The target is a SAM-dependent methyltransferase from a Cryomorphaceae bacterium.

Target sequence: MASLYFRERSSEKEILDDFNLKDNDLSQNLKELERVNTLLGGYAPVLAMLERIKPELQKRPLVRITDVGCGGGDVLRRVHHWCQKNRINARLIGLDGNLHVVELAREFSHTYSGIDWQVVNVFSPEFGDHTADVFMFNLFLHHFQEEEIVALLKKCRTGCRFLIINDLQRSRLAYQLFRLASRVFRFSYISRHDGKLSIRKSFTKGDWVRMLQEAGISRYRIKWQWAFRYSVLITFS

Starting minibinder sequence: RRLDADTIRAQANFIRAAARIIRDVARRGDPRMTRRVTIVFVIFFVLSSRAALRHPREHFPTPDNPGPNDDDDDDDDDDDAAR

Predicted structure:
């Protein structure tokens, strides 16, 4: 019975998927997520994948990096610092389908120059027209059905040169550890509910291999990461 | 099996961050909360470190042998303990 609960990805919607949420609840959830990711080293896999492609990025006079599903902008703020540290001239763009999330990303990031924020639905023609050197999906793809993910991966083939993916592992152990931690640290109801659900919606290694094969992607690296995550680096060209 | 350098760095960073949080909680003068927080971090560290030993390798397609790397095809080791 318990093994069946994690055998397949959940399709249940998160509370945060309701765009009628009040700004305080959304803001608190985004800040809690950033604190958890900071503790668990959740940004290191993204920066490690950028380090791997850094020689290719350094060949360009301007590097364009787009975070798709950018949330409150925490990843792009860290990418901004990484670009400055490595003397990479970068244009950073955060895309999110939720207007309130984009407004909060601008607010949280008001001291950062060189990051633009746009309200874009990932399945819209507007996204189809986006191009960059690097696309990033951070804690984003678990919101979608496998067929939708495969379609997005195929679309990225013409939209970017490199694709960086960082998402959760579907793991019973990770689920139970999150339940315990969320009670001890007294996370908000939204964070406790959606955090558990995100783990159930997330991926095994087999899921990634299957989706990448279905998308016709043959140049990739999948790595399990500390705190029950998978990072996937894809090279299109 | 050995842990890779990225995992060792993540472990070190987690210990430093956890120690800072435990210290901050202890300053609030609630010994029961301090103990609960510490236990959660210890449990998390131990179990995540054990999971890391079961996932030591990157996965990518190989031209000569398209089958999976034998050690890399674990979905979640703690869920399959029935075997």
């Amino acid at each position: 019975m318990a093994s069946l609960y994690f055998r397949e990805r959940s399709s249940e919607k998160e509370i945060l998927d309701d765009f009628n949420l009040k700004d305080n609840d959304l803001s608190q959830n985004l800040k809690e997520l950033e604190r958890v990711n900071t503790l668990l080293g959740g940004y290191a896999p993204v920066l490690a994948m950028l380090e791997r492609i850094k020689p290719e990025l350094q060949k360009r006079p301007l590097v364009r990096i787009t975070d798709v599903g950018c949330g409150g902008g925490d990843v792009l703020r860290r990418v901004h610092h990484w670009c400055q540290k490595n003397r990479i001239n970068a244009r950073l763009i955060g895309l999110d389908g939720n207007l309130h999330v984009v407004e909060l990303a601008r607010e949280f990031s008001h001291t950062y120059s060189g990051i633009d924020w746009q309200v874009v639905n990932v399945f819209s023609p507007e996204f189809g027209d986006h191009t960059a050197d690097v696309f990033m999906f951070n804690l984003f793809l678990h919101h979608f059905q496998e067929e939708e993910i495969v379609a997005l991966l195929k679309k990225c083939r013409t939209g970017c040169r490199f694709l960086i993916i960082n998402d959760l592992q579907r793991s019973r152990l990770a689920y139970q550890l999150f339940r315990l931690a969320s009670r001890v640290f007294r996370f908000s109801y939204i964070s406790r509910h959606d955090g558990k659900l995100s783990i159930r919606k997330s991926f095994t290694k087999g899921d990634w291999v299957r989706m990448l094969q279905e998308a016709g992607i043959s140049r990739y690296r999948i790595k399990w990461q500390w705190a029950f995550r998978y990072s996937v680096l894809i090279t299109f060209s | 099996r050995r842990l890779d350098a990225d995992t060792i760095r993540a472990q070190a960073n987690f210990i430093r961050a956890a120690a800072r949080i435990i210290r901050d909680v202890a300053r609030r003068g609630d010994p029961r909360m301090t103990r609960r927080v510490t236990i959660v971090f210890v449990i998390f560290f131990v179990l995540s470190s054990r999971a890391a030993l079961r996932h030591p390798r990157e996965h990518f397609p190989t031209p000569d042998n398209p089958g999976p790397n034998d050690d890399d095809d674990d979905d979640d080791d703690d869920d399959d303990a029935a075997r």

All structures and changes in binding described here were computed, not measured.

Round 1 made the binder substitution P61I, at a loop proline that lay against the target's Y220. The P61I form was predicted to grip the target about as tightly as the starting design, which remained the running best. The isoleucine only grazed Y220, which suggests that close side-chain packing there contributed little.

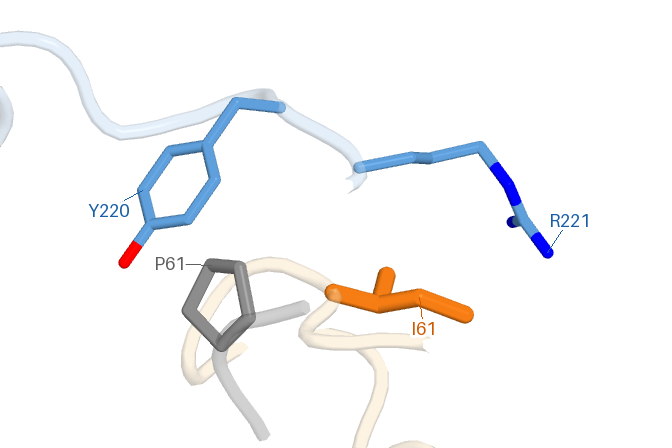
P61I near target Y220 and R221, with the old binder overlaid on the new pose, the old side chain gray, the new one orange and target residues blue. Only one of the repeated predictions is pictured each time, with dashes for its possible hydrogen bonds; the text follows the consensus of the predictions, so the two can differ.

Round 2 tried A10L in the binder's first helix, where the alanine touched target W226. The variant's predicted binding paralleled the running best, and it was not kept. The leucine reached target G41 as well as W226, and binder T7 and S49 also engaged W226, but binder I21 lost target L39. The gains and losses may have offset each other.

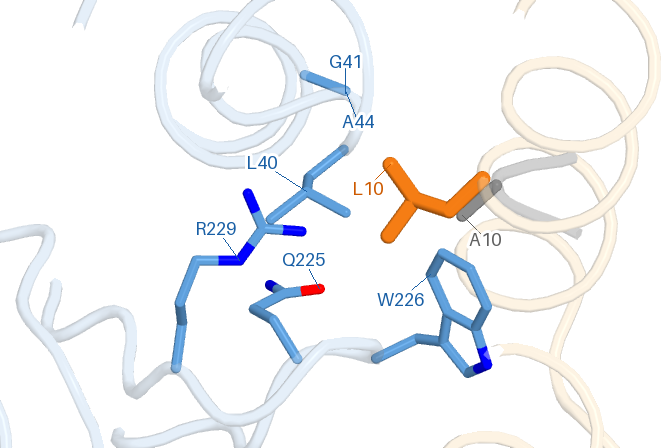
A10L among target L40, G41, A44, Q225, W226 and R229.

Round 3 tested D75A in the binder's acidic tail, where the aspartate rested on target T204. Against the running best, the variant roughly tied on predicted affinity and was set aside. The pose shifted and the alanine made no lasting contact, so the T204 contact was probably dispensable.

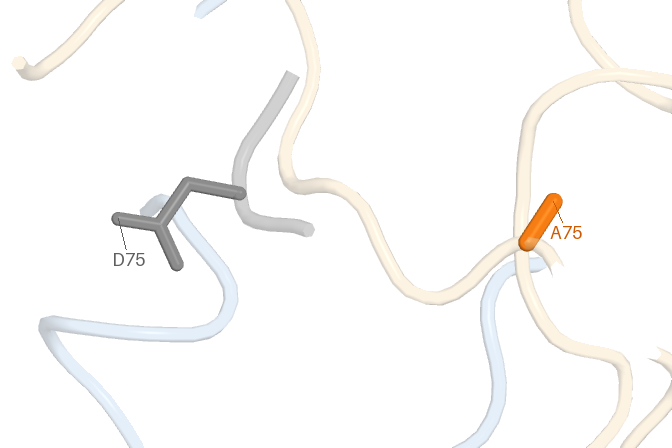
D75A, with the old binder overlaid on the new pose and no target residue near enough to draw.

Round 4 combined Q11Y+F45W. Binder Q11, in the first helix, and F45, in the second, both packed against target W226. The predicted effect on binding was strongly detrimental, and the pair was dropped. Y11 still met W226, but W45 hardly reached it. Larger rings may have fitted poorly around the target's tryptophan, although neither substitution was tested alone.

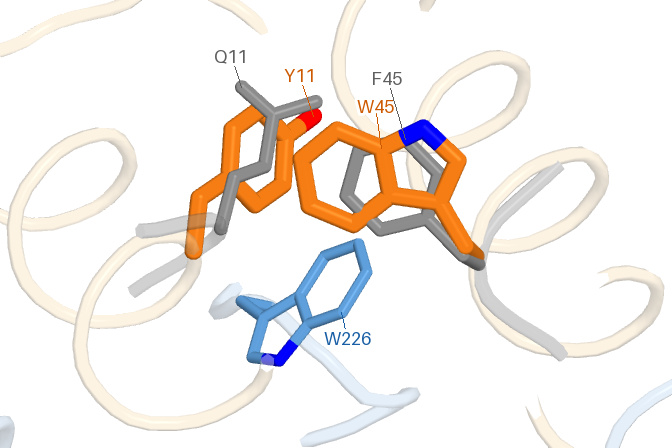
Q11Y+F45W around target W226.

Round 5 introduced A17T at a first-helix alanine that just brushed target L39. The variant brought no predicted gain or loss and was not adopted. The threonine packed against L39, and binder N13 formed hydrogen bonds to the backbone of target T38 and L39. Binder I21 lost L39, however, so one contact may simply have replaced another.

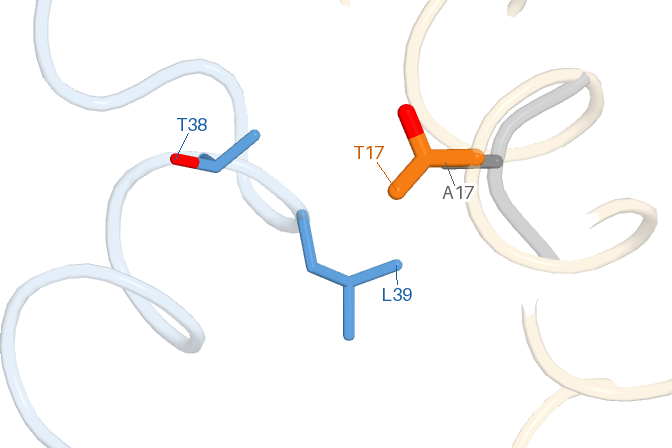
A17T beside target T38 and L39.

Round 6 made S49Q in the second helix, where the serine only skimmed target W226. For this binder, S49Q was predicted to hinder binding, and it was rejected. The glutamine made no more contact with W226 than the serine had. The contacts did not explain the loss, though a longer side chain may be awkward to accommodate there.

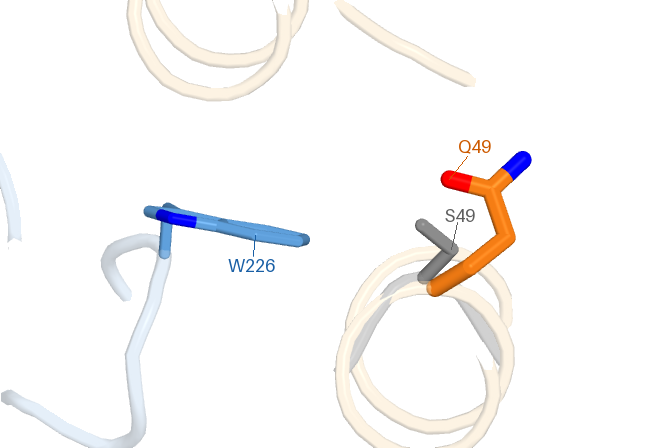
S49Q next to target W226.

Round 7 paired D4N+F45I. Binder D4, near the N-terminus, formed a salt bridge with target K223, while F45 lay against W226. This form was predicted to grip the target less tightly and was discarded. The uncharged asparagine gave up the salt bridge, and the isoleucine scarcely touched W226. Either loss could have been responsible, though weakened packing at position 45 was a feature shared with round 4.

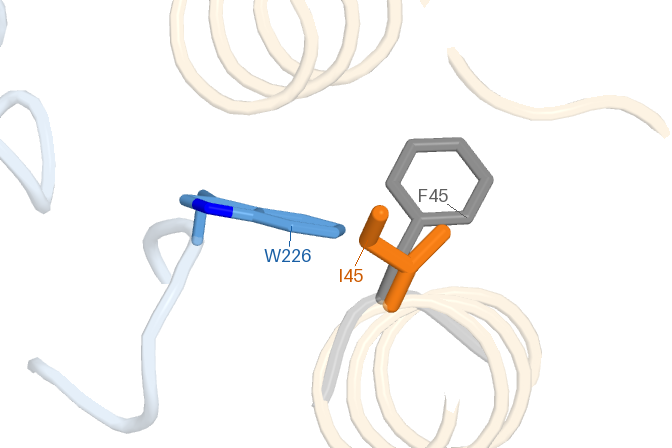
F45I next to target W226.

Round 8 tried S48Q+H59Y. Binder S48, in the second helix, sat against target W226 and F228. H59, in the following loop, contacted target K205, V209, Y220 and I222, and made a backbone-to-backbone hydrogen bond with I222. The variant's modelled binding paralleled the running best, so it was not retained.

Both new residues preserved those contacts, as is reasonable for a backbone bond that needs no particular side chain. Q48 added a hydrogen bond to the backbone of target A227, but nearby packing rearranged and binder F44 lost W226, perhaps cancelling any benefit.

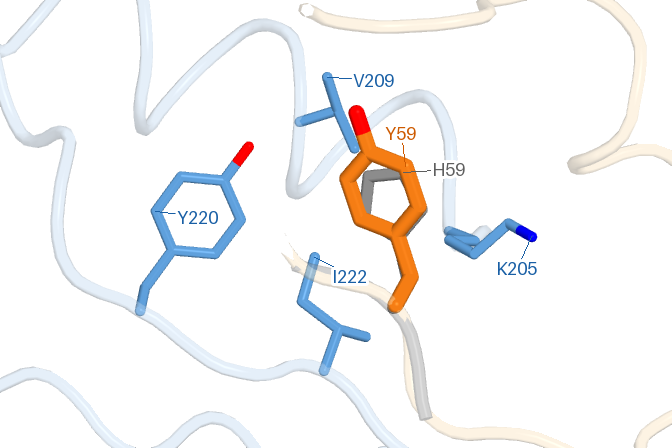
H59Y among target K205, V209, Y220 and I222.

Round 9 tested S48A alone, at the same serine facing target W226 and F228. Against the running best, the variant won on predicted affinity, and S48A was carried forward. The alanine kept both contacts, and binder F44 gained target F228. Alanine favors a helix and spares the burial of a hydroxyl against aromatic rings, which may explain the gain. Small size was apparently not required, since glutamine had been tolerated alongside H59Y.

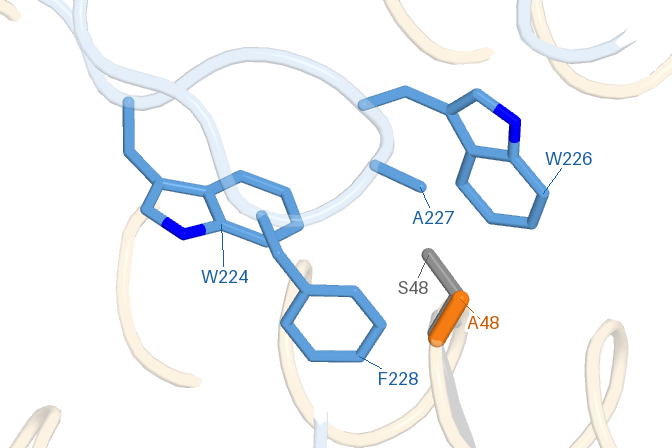
S48A facing target W224, W226, A227 and F228.

Round 10 added F41L+D79G to the new running best. Binder F41, in the second helix, spanned target L39 and F185, while D79, near the C-terminus, had no stable contact in this model. The computed effect on binding was neutral, and neither substitution was kept. The leucine held F185 but lost L39, binder I21 picked up F185, and the glycine stayed free of the target. Neighboring nonpolar residues may have compensated for the smaller side chain.

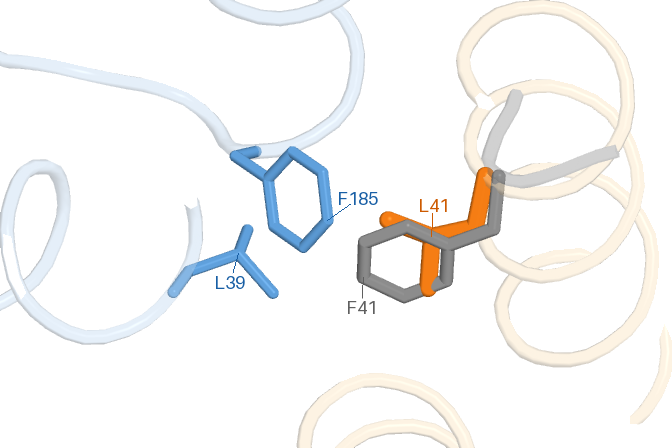
F41L with target L39 and F185.

Round 11 combined D6E+V40F. Binder D6, in the first helix, formed a salt bridge with target K223, and V40, in the second, packed against target L180, A181 and V184. The variant was predicted to bind the target better and became the running best, with S48A still in place.

The longer glutamate kept the salt bridge and added a hydrogen bond to target Q225. The phenylalanine kept the valine's contacts and extended to target F185, covering more of a nonpolar helical surface. Both plausibly helped, but their contributions were not separated.

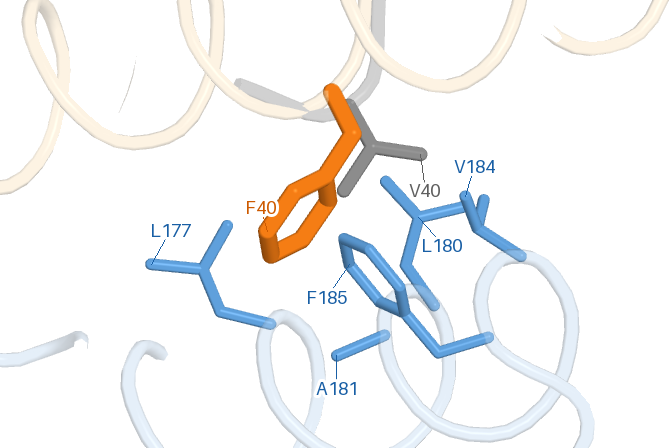
V40F against target L177, L180, A181, V184 and F185.

Round 12 made Q11N+S49M, where binder Q11 rested on target W226 and S49 lightly touched it. For this binder, the pair was expected to hinder binding, and it was dropped. The contacts were essentially unchanged and offered no explanation. Together with round 6, the result suggested that long side chains suit position 49 poorly, although Q11N could also have contributed.

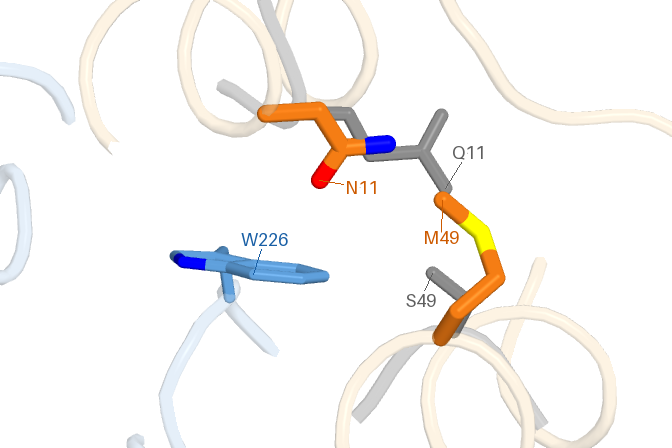
Q11N+S49M around target W226.

Round 13 tried P61V at the binder's loop proline, which now touched target S218 and Y220. The P61V form was predicted to grip the target just as tightly, and the proline stayed. Valine has the backbone NH that proline lacks, and it formed a backbone hydrogen bond with Y220. Binder T62 and P63 gained contacts while H59 lost target V209, so the loop seemed to resettle without net benefit.

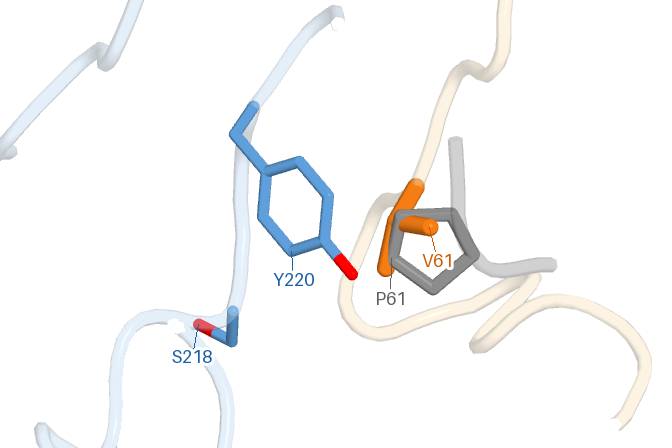
P61V beside target S218 and Y220.

Round 14 tested V37Y+A82L. Binder V37, in the second helix, lay on target V184 and F185, and A82, near the C-terminus, had no persistent contact. The variant's predicted binding was on a par with the running best, and it was set aside. The tyrosine touched the same residues as the valine, and the leucine reached target L173. These sites may be too peripheral for extra bulk to matter.

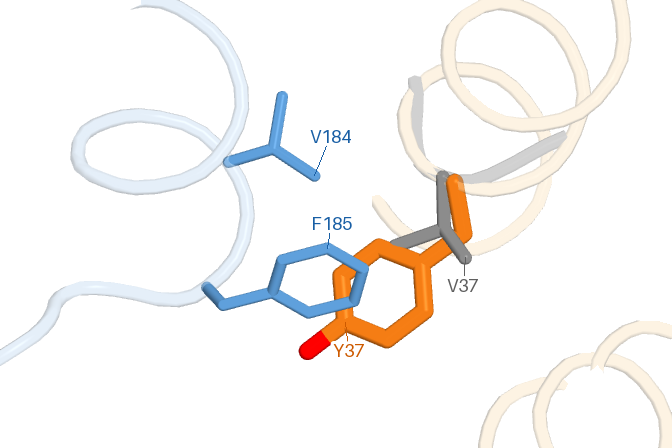
V37Y against target V184 and F185.

Round 15 paired P61Q+D75E. Binder P61 contacted target S218 and Y220, while D75 now touched target T204 and hydrogen-bonded to Y230 and the backbone of K205. Against the running best, the variant tied on computed affinity and was not kept. Q61 made the same backbone bond to Y220 as valine had, and E75 made no lasting contact. The aspartate's hydrogen bonds were probably worth little, unless the loop's gain masked their loss.

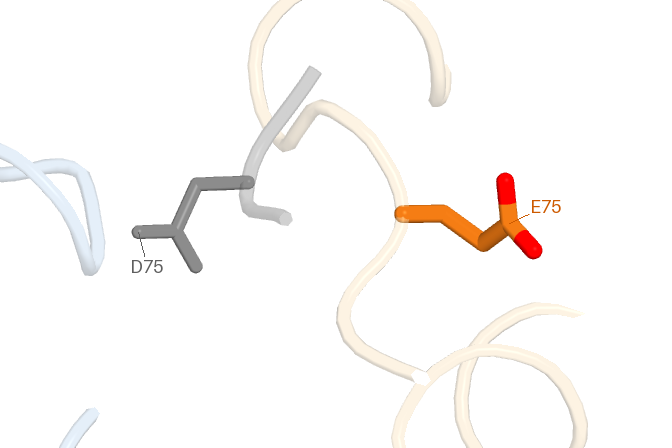
D75E, with the old binder overlaid on the new pose and no target residue close enough to show.

Round 16 made I21L+D75S. Binder I21, in the first helix, packed against target L39, and D75 had the same contacts with T204, K205 and Y230. The predicted effect on binding was neutral, leaving the running best unchanged. The leucine kept L39 and added target F185, while the serine lost the aspartate's contacts. As in rounds 3 and 15, position 75 appeared dispensable, perhaps because the tail is flexible.

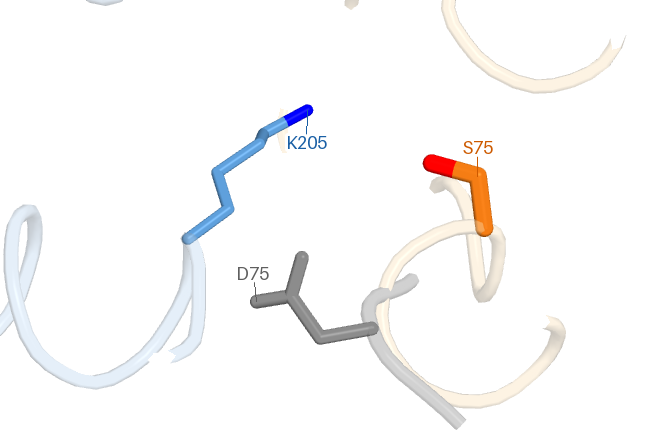
D75S near target K205, with the old binder overlaid on the new pose.

The best design overall came from round 11 and carried D6E+V40F+S48A. It was predicted to bind better than the starting design, with a confidently modelled interface.

Final sequence: RRLDAETIRAQANFIRAAARIIRDVARRGDPRMTRRVTIFFVIFFVLASRAALRHPREHFPTPDNPGPNDDDDDDDDDDDAAR

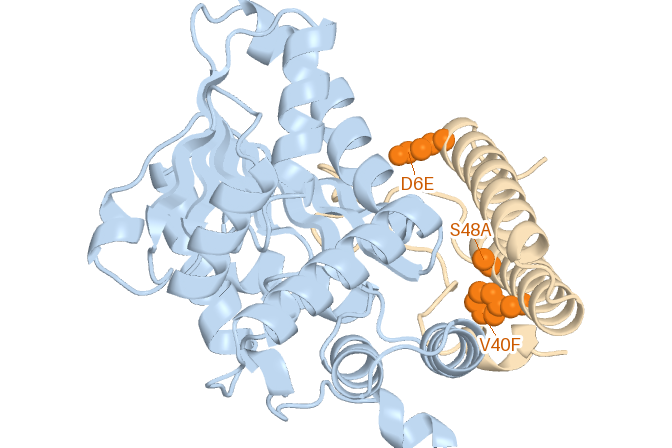
The final complex, with the target pale blue, the binder pale orange and the side chains that differ from the start as orange spheres.

The predictions favor a binder that covers this target's nonpolar surface with a well-fitted helix. Binder F40 spans target L180, A181, V184 and F185, while F44 lies against target L40, L177, A227 and F228. Around target W226, they favor alanine at binder position 48 and retaining Q11, F45 and the small S49. Acidic residues at binder positions 4 and 6 pair with target K223, and the backbone of binder H59 bonds to target I222, although the value of these polar contacts was not tested in isolation.

The predictions argue against long side chains at position 49. They also discourage replacing Q11 or F45 or neutralizing D4, although those substitutions were only tested in pairs. Changes at binder positions 61 and 75 made little predicted difference, and extra contacts at the margins did not by themselves improve modelled binding.